Researcher: The target is an MmcQ/YjbR family DNA-binding protein from Micromonospora. Its site is mostly helical, with acidic side chains beside hydrophobic patches.

The target sequence is: MISIRSTIADPTPATPGHPDRAGPMAGVNLAYRREVASWDDVRRIALGLPETSERPSYDGVAAWRVKDKPFVWERPLRGKELQDLGPAAPEGPILGVRVADLGVKEALLADEPDRFFTTPHFDGYPSVLVRLDRVDVAELTELIVEAWYARAPKRLAAAYQPQTAPPEAER

The starting minibinder, of 69 residues, is: MVRYDDLSPEAKEEAKKFAYEQLGPDLAKWFISKGGNFELLLQKVRGAPSKTSVAVYRVRRKLRNLAKR

Backbone model:
Amino acid sequence: MISIRSTIADPTPATPGHPDRAGPMAGVNLAYRREVASWDDVRRIALGLPETSERPSYDGVAAWRVKDKPFVWERPLRGKELQDLGPAAPEGPILGVRVADLGVKEALLADEPDRFFTTPHFDGYPSVLVRLDRVDVAELTELIVEAWYARAPKRLAAAYQPQTAPPEAER
Amino acid sequence: MVRYDDLSPEAKEEAKKFAYEQLGPDLAKWFISKGGNFELLLQKVRGAPSKTSVAVYRVRRKLRNLAKR
């Protein structure tokens, strides 16, 4: 079912409370790297929301779904998009997110163009592309929760009790 | 998510003013009474006009930026 690589190859020495008495090297590389969002963060946050699952799209890229409807997904640029953007094509991991409506989409694109962009493929759809390495975990959490609300059936969204699912809960 | 209740006193004053401006007095008062919980706000405004959704997004971004100071 899950086809996402779990090789978040980061040498996960970044445990909170890492044994610091051993030596200064043990504490050097910790919490400060975690400000930038990763695919592990996307997975953890998305699957912490009710009735969600991880199932790749048919082209093999990761997708997270609520009641089997995608609300956030991995979205590498396609050949035509790369050709059209040329040297301006964003580099790095790209996350697709559902947003509440076209007004929110336009606000994100206008207010924070260094983090959010779109392509003609998404014209008229309430989805934006996110440069994942340009957002921190707090911003990612907000985006994913909003995407979930935008996609979830109304009955499910109305029943959700936010205090019951900390999105950053350590596993 | 950033919560209003977790902001410094100076940031709270600025956030409250901005929330009233963007959300209007009734929704802003309610939002603050819930500690500035955006999950509750998103649930409450679901199905509202696009203007309301944009206002919520902008308040959320403002509070996040205030929390970084």

Modeller: The structures and outcomes here are computed predictions, plausible but unconfirmed by measurement. Each design is made from, and compared with, the best so far, which we call the parent sequence.

Researcher: Binder S53, in helix 4, hydrogen-bonds to target D101. Should S53F be considered a downgrade?

Modeller: Yes, a large predicted downgrade. No reliable bound arrangement emerges. Phenylalanine cannot make serine's hydrogen bond and may be too bulky here.

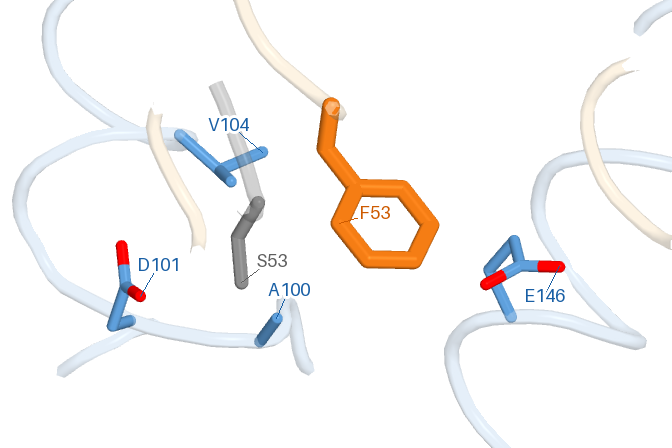
S53F is shown with target A100, D101, V104 and E146, the old side chain gray, the new orange and the target's residues blue. Each close-up shows one of several predicted models, with close polar atoms joined by dashes; the text counts only contacts that most of the models share.

Researcher: Binder L42, in helix 3, rests against target E146 and Y149. Binder R46, in the following loop, touches target K154 and hydrogen-bonds to the backbone of Y149 and A152. Is the binder worse after L42Y with R46M?

Modeller: No, it is predicted to bind far better, and both edits enter the parent sequence. Y42 keeps leucine's contacts and adds a hydrogen bond to target E146, while M46 lies against target A157 and A158. Binder E39 also reaches target V145, and binder Q43 hydrogen-bonds to the backbone of target Y160. Tyrosine's hydroxyl plausibly suits the acid, and methionine the alanines, but neither edit can be credited alone.

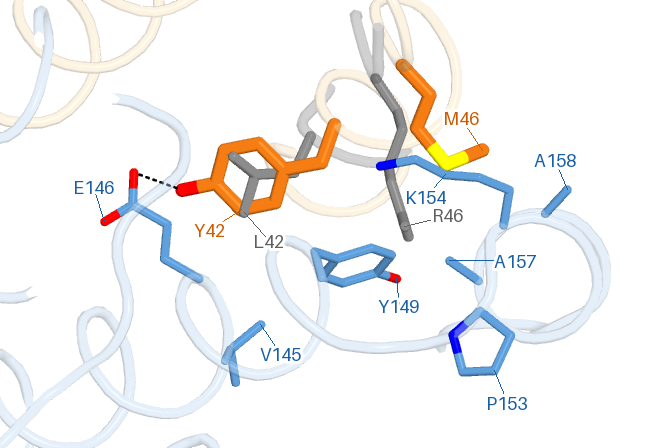
L42Y and R46M are shown with target E146, Y149, K154, A157 and A158.

Researcher: Binder R61, in helix 4, forms a salt bridge with target E112, near the positive R115. Might R61D be expected to bind more poorly?

Modeller: Yes, much poorer binding is expected. D61 puts a negative charge beside target E112, probably turning attraction into repulsion. Binder Y42 also loses its hydrogen bond.

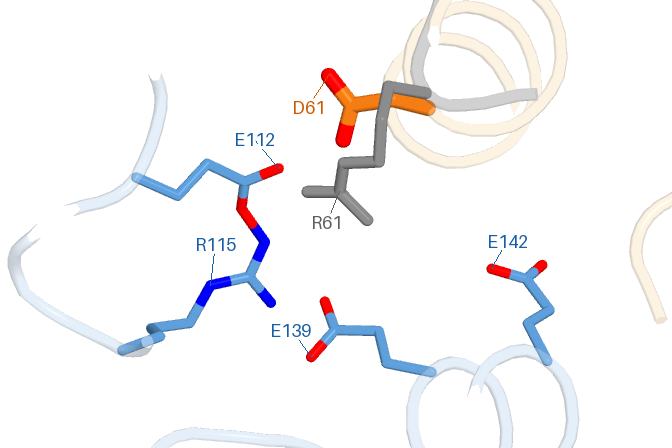
R61D is shown with target E112, R115, E139 and E142.

Researcher: Binder R64, a turn further along, pairs with target E142. Does R64K make the binder weaker?

Modeller: Yes, much weaker in the prediction. K64 keeps that salt bridge and adds another with target E139, though it sits near the target's like-charged R115. These contacts do not readily explain so large a loss.

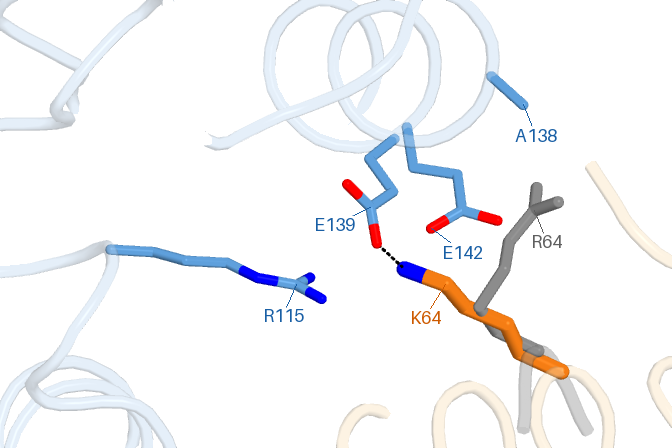
R64K is shown with target R115, E139 and E142.

Researcher: Binder R60, in helix 4, lies against target E142 and E146 and forms salt bridges with them. I'd welcome your opinion on whether R60Q pushes affinity up or down.

Modeller: Neither direction, the prediction suggests, so the parent sequence stays. Q60 still rests on target E142 and hydrogen-bonds to it, although binder Y42 loses its hydrogen bond. The charge at position 60 may be dispensable if a close polar contact remains.

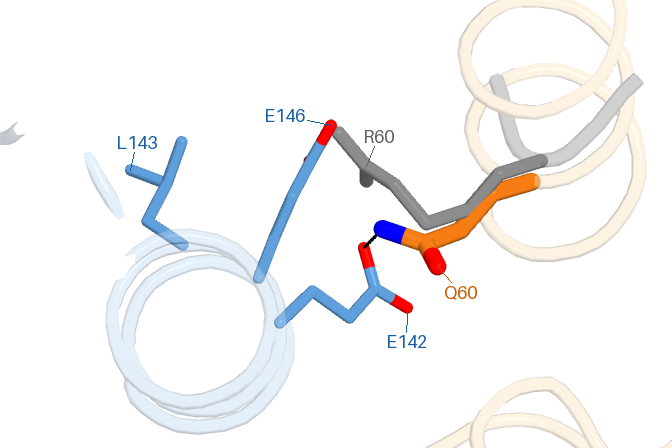
R60Q is shown with target E142, L143 and E146.

Researcher: Binder V45, in helix 3, has no lasting contact with the target. Should V45T count as a downgrade?

Modeller: No, a predicted upgrade, and it joins the parent sequence. T45, similar in size but more polar, makes no lasting contact either. Binder E39 gains a hydrogen bond to target Y149, while target E146 loses its hydrogen bond from binder Y42 and its packing with binder R60. Any benefit seems indirect.

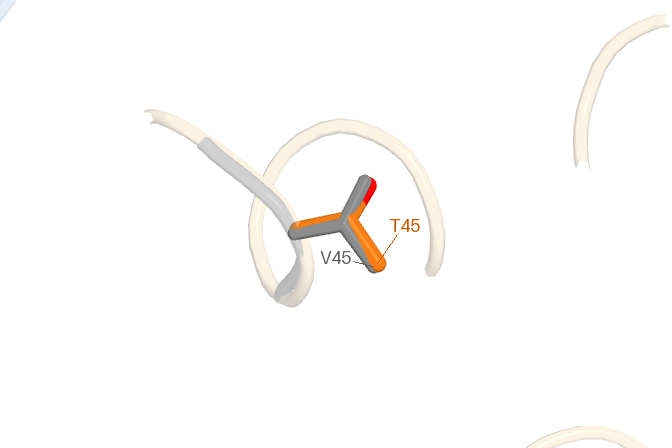
V45T is shown with the old binder laid onto the new pose and no target residue close enough to draw.

Researcher: Binder R64 now forms salt bridges with target E112, E139 and E142, close to R115. Is the binder worse after R64W?

Modeller: Yes, it is predicted to bind far worse. W64 only leans on target E139, and binder E39 loses its hydrogen bond. New contacts elsewhere, including a salt bridge from binder R61 to target E139, do not compensate. A neutral ring probably suits this acidic cluster poorly.

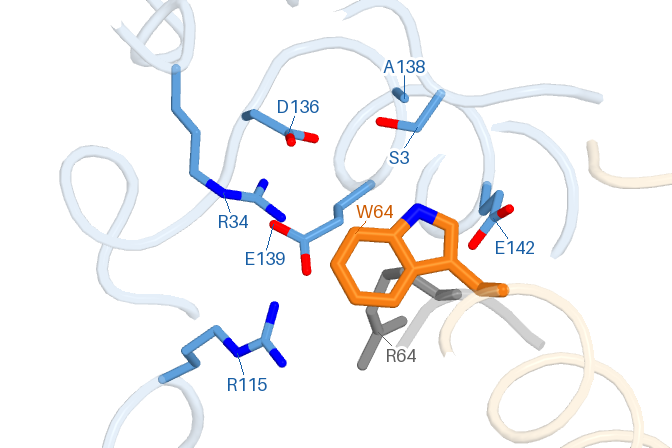
R64W is shown with target R115, D136, E139 and E142.

Researcher: Binder R3, in the opening loop, grazes target Q163. Binder R61 lies against target D111 and E112, pairing with the latter. Might R3G with R61E bind more poorly?

Modeller: Yes, far poorer binding is expected. G3 has no stable contact, and E61 pairs with target R115 but sits near the acids E112 and E139. The binder shifts, and its E39 leaves target Y149. Repulsion would fit the R61D result, though the glycine may contribute.

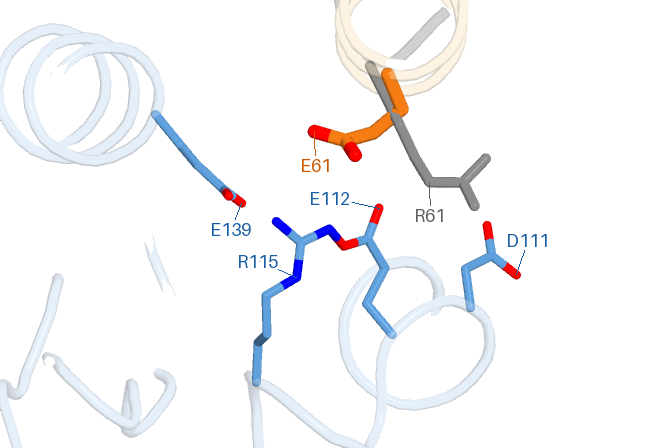
R61E is shown with target D111, E112, R115 and E139.

Researcher: Does R61H, replacing that same partner of target E112, make the binder weaker?

Modeller: Yes, much weaker as modelled. H61 touches and hydrogen-bonds to target E112, but the binder moves and its E39 comes away from target V145 and Y149. Histidine, shorter and mostly neutral, probably cannot stand in for the salt bridge.

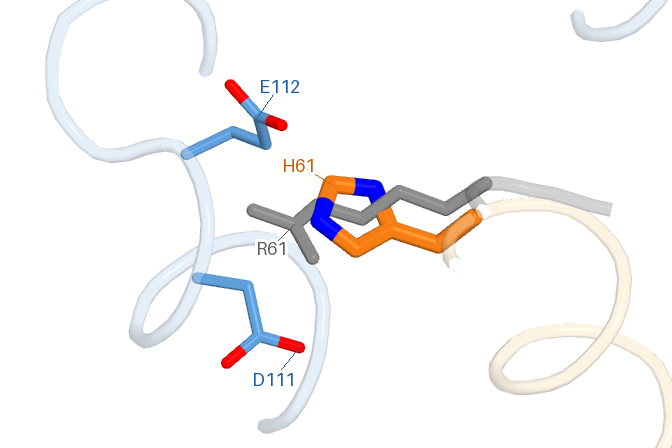
R61H is shown with target D111 and E112.

Researcher: Does R3L push affinity up or down, given that binder R3 only brushes target Q163?

Modeller: Down, in the prediction. L3 makes no sustained contact. Losing such a faint touch explains little, although positive charge may help generally near an acidic surface.

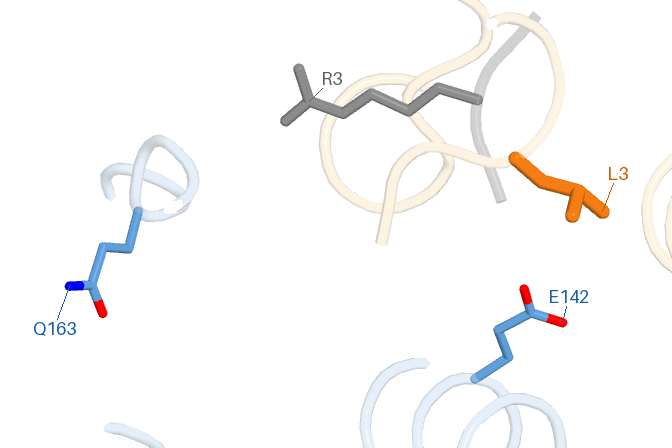
R3L is shown with target E142 and Q163.

Researcher: Binder R60 rests on target E142 and pairs with both E142 and E146. Should R60K be considered a downgrade?

Modeller: Yes, a large computed downgrade. K60 keeps only the salt bridge to target E146, and binder E39 loses hold of target Y149. Since glutamine is tolerated in an earlier parent sequence, contact with target E142 may matter more than charge.

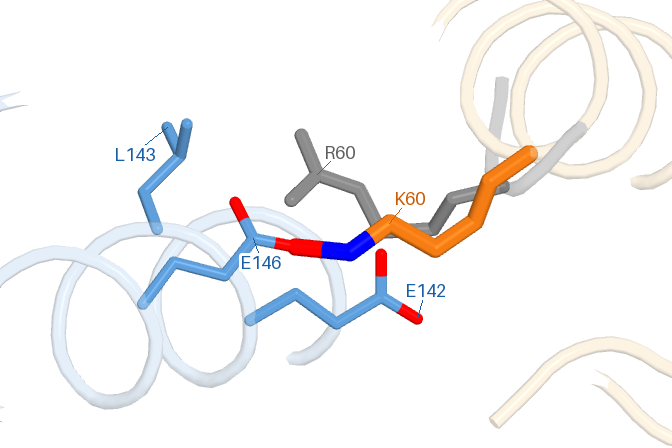
R60K is shown with target E142, L143 and E146.

Researcher: Binder Y57, in helix 4, covers target A107 and L108 and hydrogen-bonds to E112. Is the binder worse after Y57H?

Modeller: Yes, predicted binding is far worse, and the binder cannot be placed with confidence. Histidine probably lacks the size to cover the hydrophobic patch while reaching the acid.

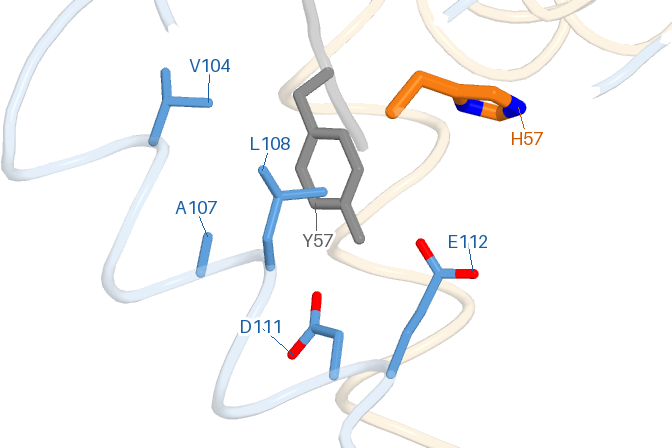
Y57H is laid onto the earlier design's pose, with target V104, A107, L108 and E112.

Researcher: Binder R58, also in helix 4, pairs with target D111, as binder R60 does with target E142 and E146. Might R58Q with R60I bind more poorly?

Modeller: Yes, poorer binding is expected. Q58 hydrogen-bonds to target D111, and I60 rests on target E142. Binder F38 gains contact with target E142 and V145, while binder E39 trades its hold on target Y149 for a backbone hydrogen bond. The lost salt bridges may be responsible, but the edits cannot be separated.

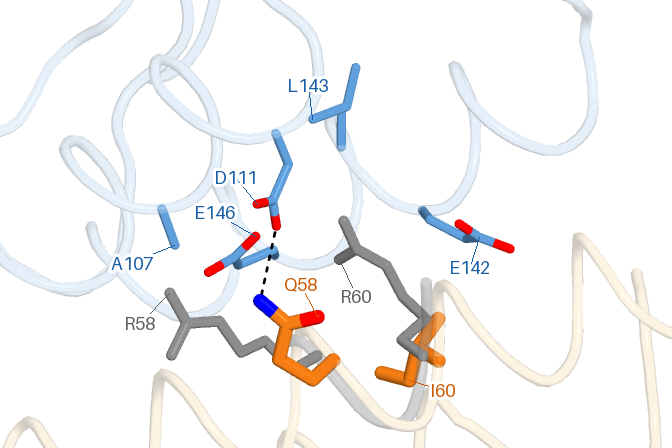
R58Q and R60I are shown with target D111, E142 and E146.

Researcher: Binder G35, in a loop, has no regular target contact, while binder R61 pairs with target E112. Does G35Y with R61Y weaken the binder?

Modeller: Yes, it is modelled as weaker. Y35 just brushes target T164, and Y61 lies against target E112 without a salt bridge. That loss fits the other edits at position 61, though G35Y could share the blame.

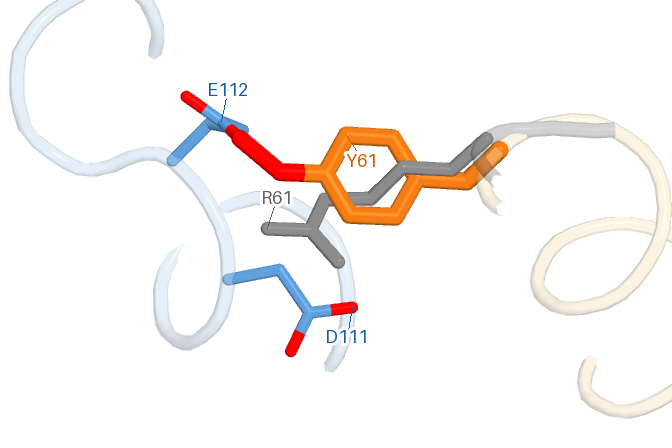
R61Y is shown with target D111 and E112.

Researcher: I'd welcome your opinion on R61Q alone, again replacing the arginine against target D111 and E112. Does affinity go up or down?

Modeller: Down, as computed. Q61 hydrogen-bonds to target E112, and binder K68 loses its salt bridge to target D136. A neutral hydrogen bond seems an incomplete substitute for the charge pair.

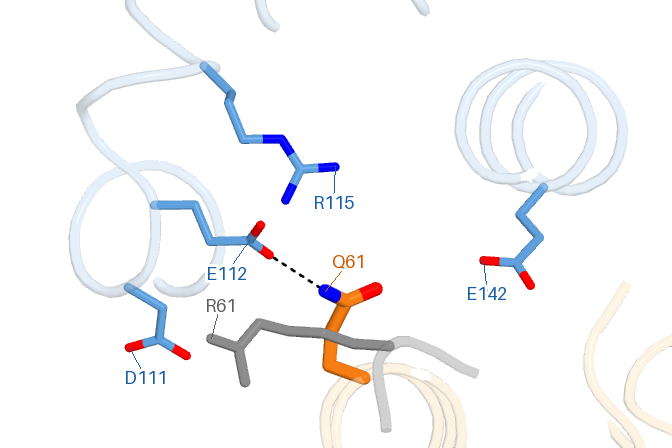
R61Q is shown with target D111, E112, R115 and E142.

Researcher: Binder E39, in helix 3, nestles against target V145, Y149 and P162, hydrogen-bonding to the tyrosine. Is E39R a downgrade from the parent sequence?

Modeller: Yes, a large predicted downgrade. R39 still touches target Y149 but hydrogen-bonds to Y160 instead, leaving V145 and P162. Binder M46 also loses target A158. The longer, oppositely charged side chain probably fits this niche badly.

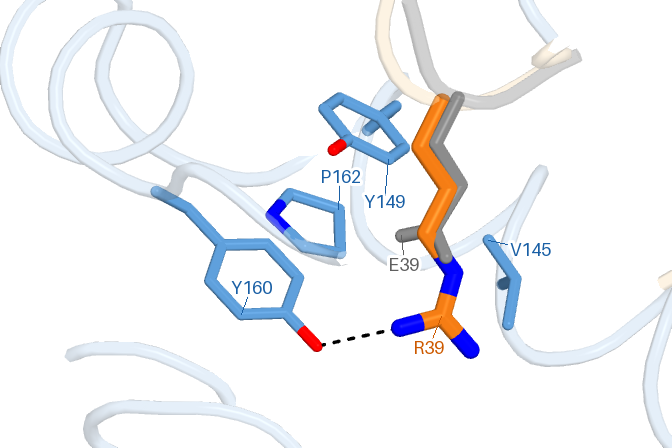
E39R is shown with target V145, Y149, Y160 and P162.

Researcher: Beside E39 in that niche, binder L40 touches target P162. Is the binder worse after E39D with L40P?

Modeller: Yes, it is expected to bind far worse. Neither new residue holds a contact, the binder shifts, and its M1 and Y42 lose packing. Aspartate may be too short, or proline may disturb the helix, or both.

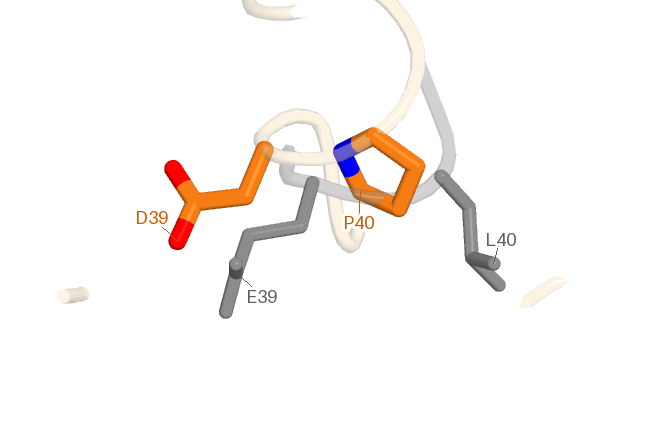
E39D and L40P are shown with the old binder laid onto the new pose and no target residue near enough to draw.

Researcher: Binder V2, in the opening loop, lightly touches target E142. Might V2N bind more poorly?

Modeller: Yes, much poorer binding is expected, with no dependable placement on the target. That light contact hardly explains it; valine may help position the binder's own loop.

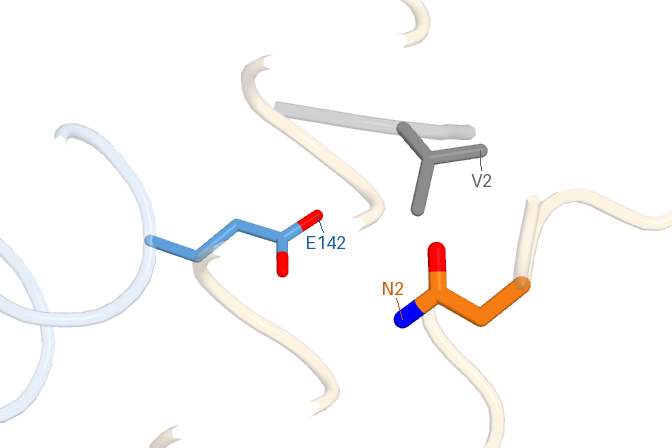
V2N is laid onto the earlier design's pose, with target E142.

Researcher: Binder N65, in helix 4, makes no persistent target contact. Does N65K make the binder weaker?

Modeller: No, it is predicted to be stronger, and the edit is kept. K65 has no persistent contact either. The backbone of binder V2 now hydrogen-bonds to target E142, and binder Y42 regains its bond to target E146, though binder R64 loses its salt bridge with target E139. Extra positive charge near an acidic surface may help, but the cause is uncertain.

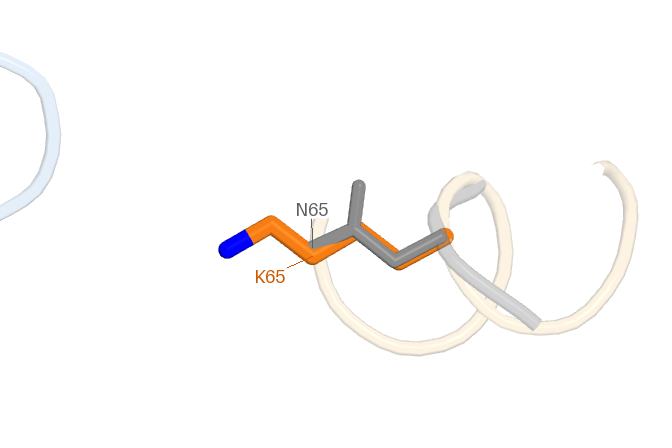
N65K is shown with no target residue close enough to draw.

Researcher: Which design is best overall?

Modeller: The one carrying L42Y, V45T, R46M and N65K, predicted to bind far better than the start, with a confidently modelled interface.

Its sequence is: MVRYDDLSPEAKEEAKKFAYEQLGPDLAKWFISKGGNFELLYQKTMGAPSKTSVAVYRVRRKLRKLAKR

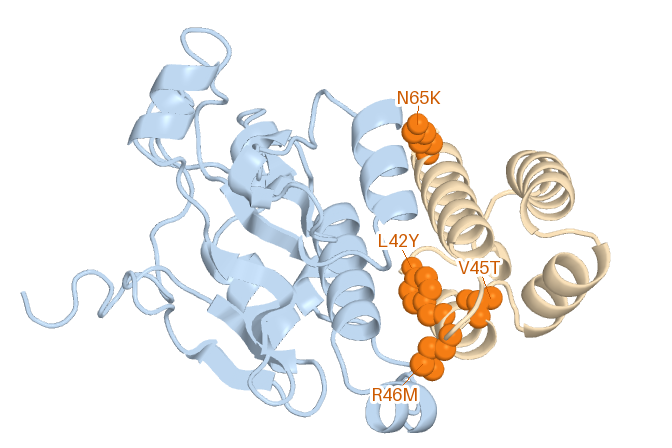
The final complex is shown with the target pale blue, the binder pale orange and side chains that differ from the start as orange spheres.

Researcher: What does this target want from a binder?

Modeller: The predictions favor a positive helix 4 facing the target's acids, especially arginine at binder positions 61 and 64, by target E112, E139 and E142. Position 60 accepts arginine or glutamine lying against target E142, and binder R58 pairs with target D111. The same helix is best served by the small, polar S53 at target D101 and by Y57 across target A107 and L108.

Elsewhere on the binder, they favor E39 and Y42 around target Y149, and M46 against target A157 and A158, although Y42 and M46 are supported only as a pair. Binder V2, R3, T45 and K65 are preferred despite little direct side-chain contact. The predictions argue against acidic or neutral replacements at 61, a bulky ring at 53 or 64, histidine at 57 and arginine at 39. They also warn against treating lysine as equivalent to arginine at 60 or 64.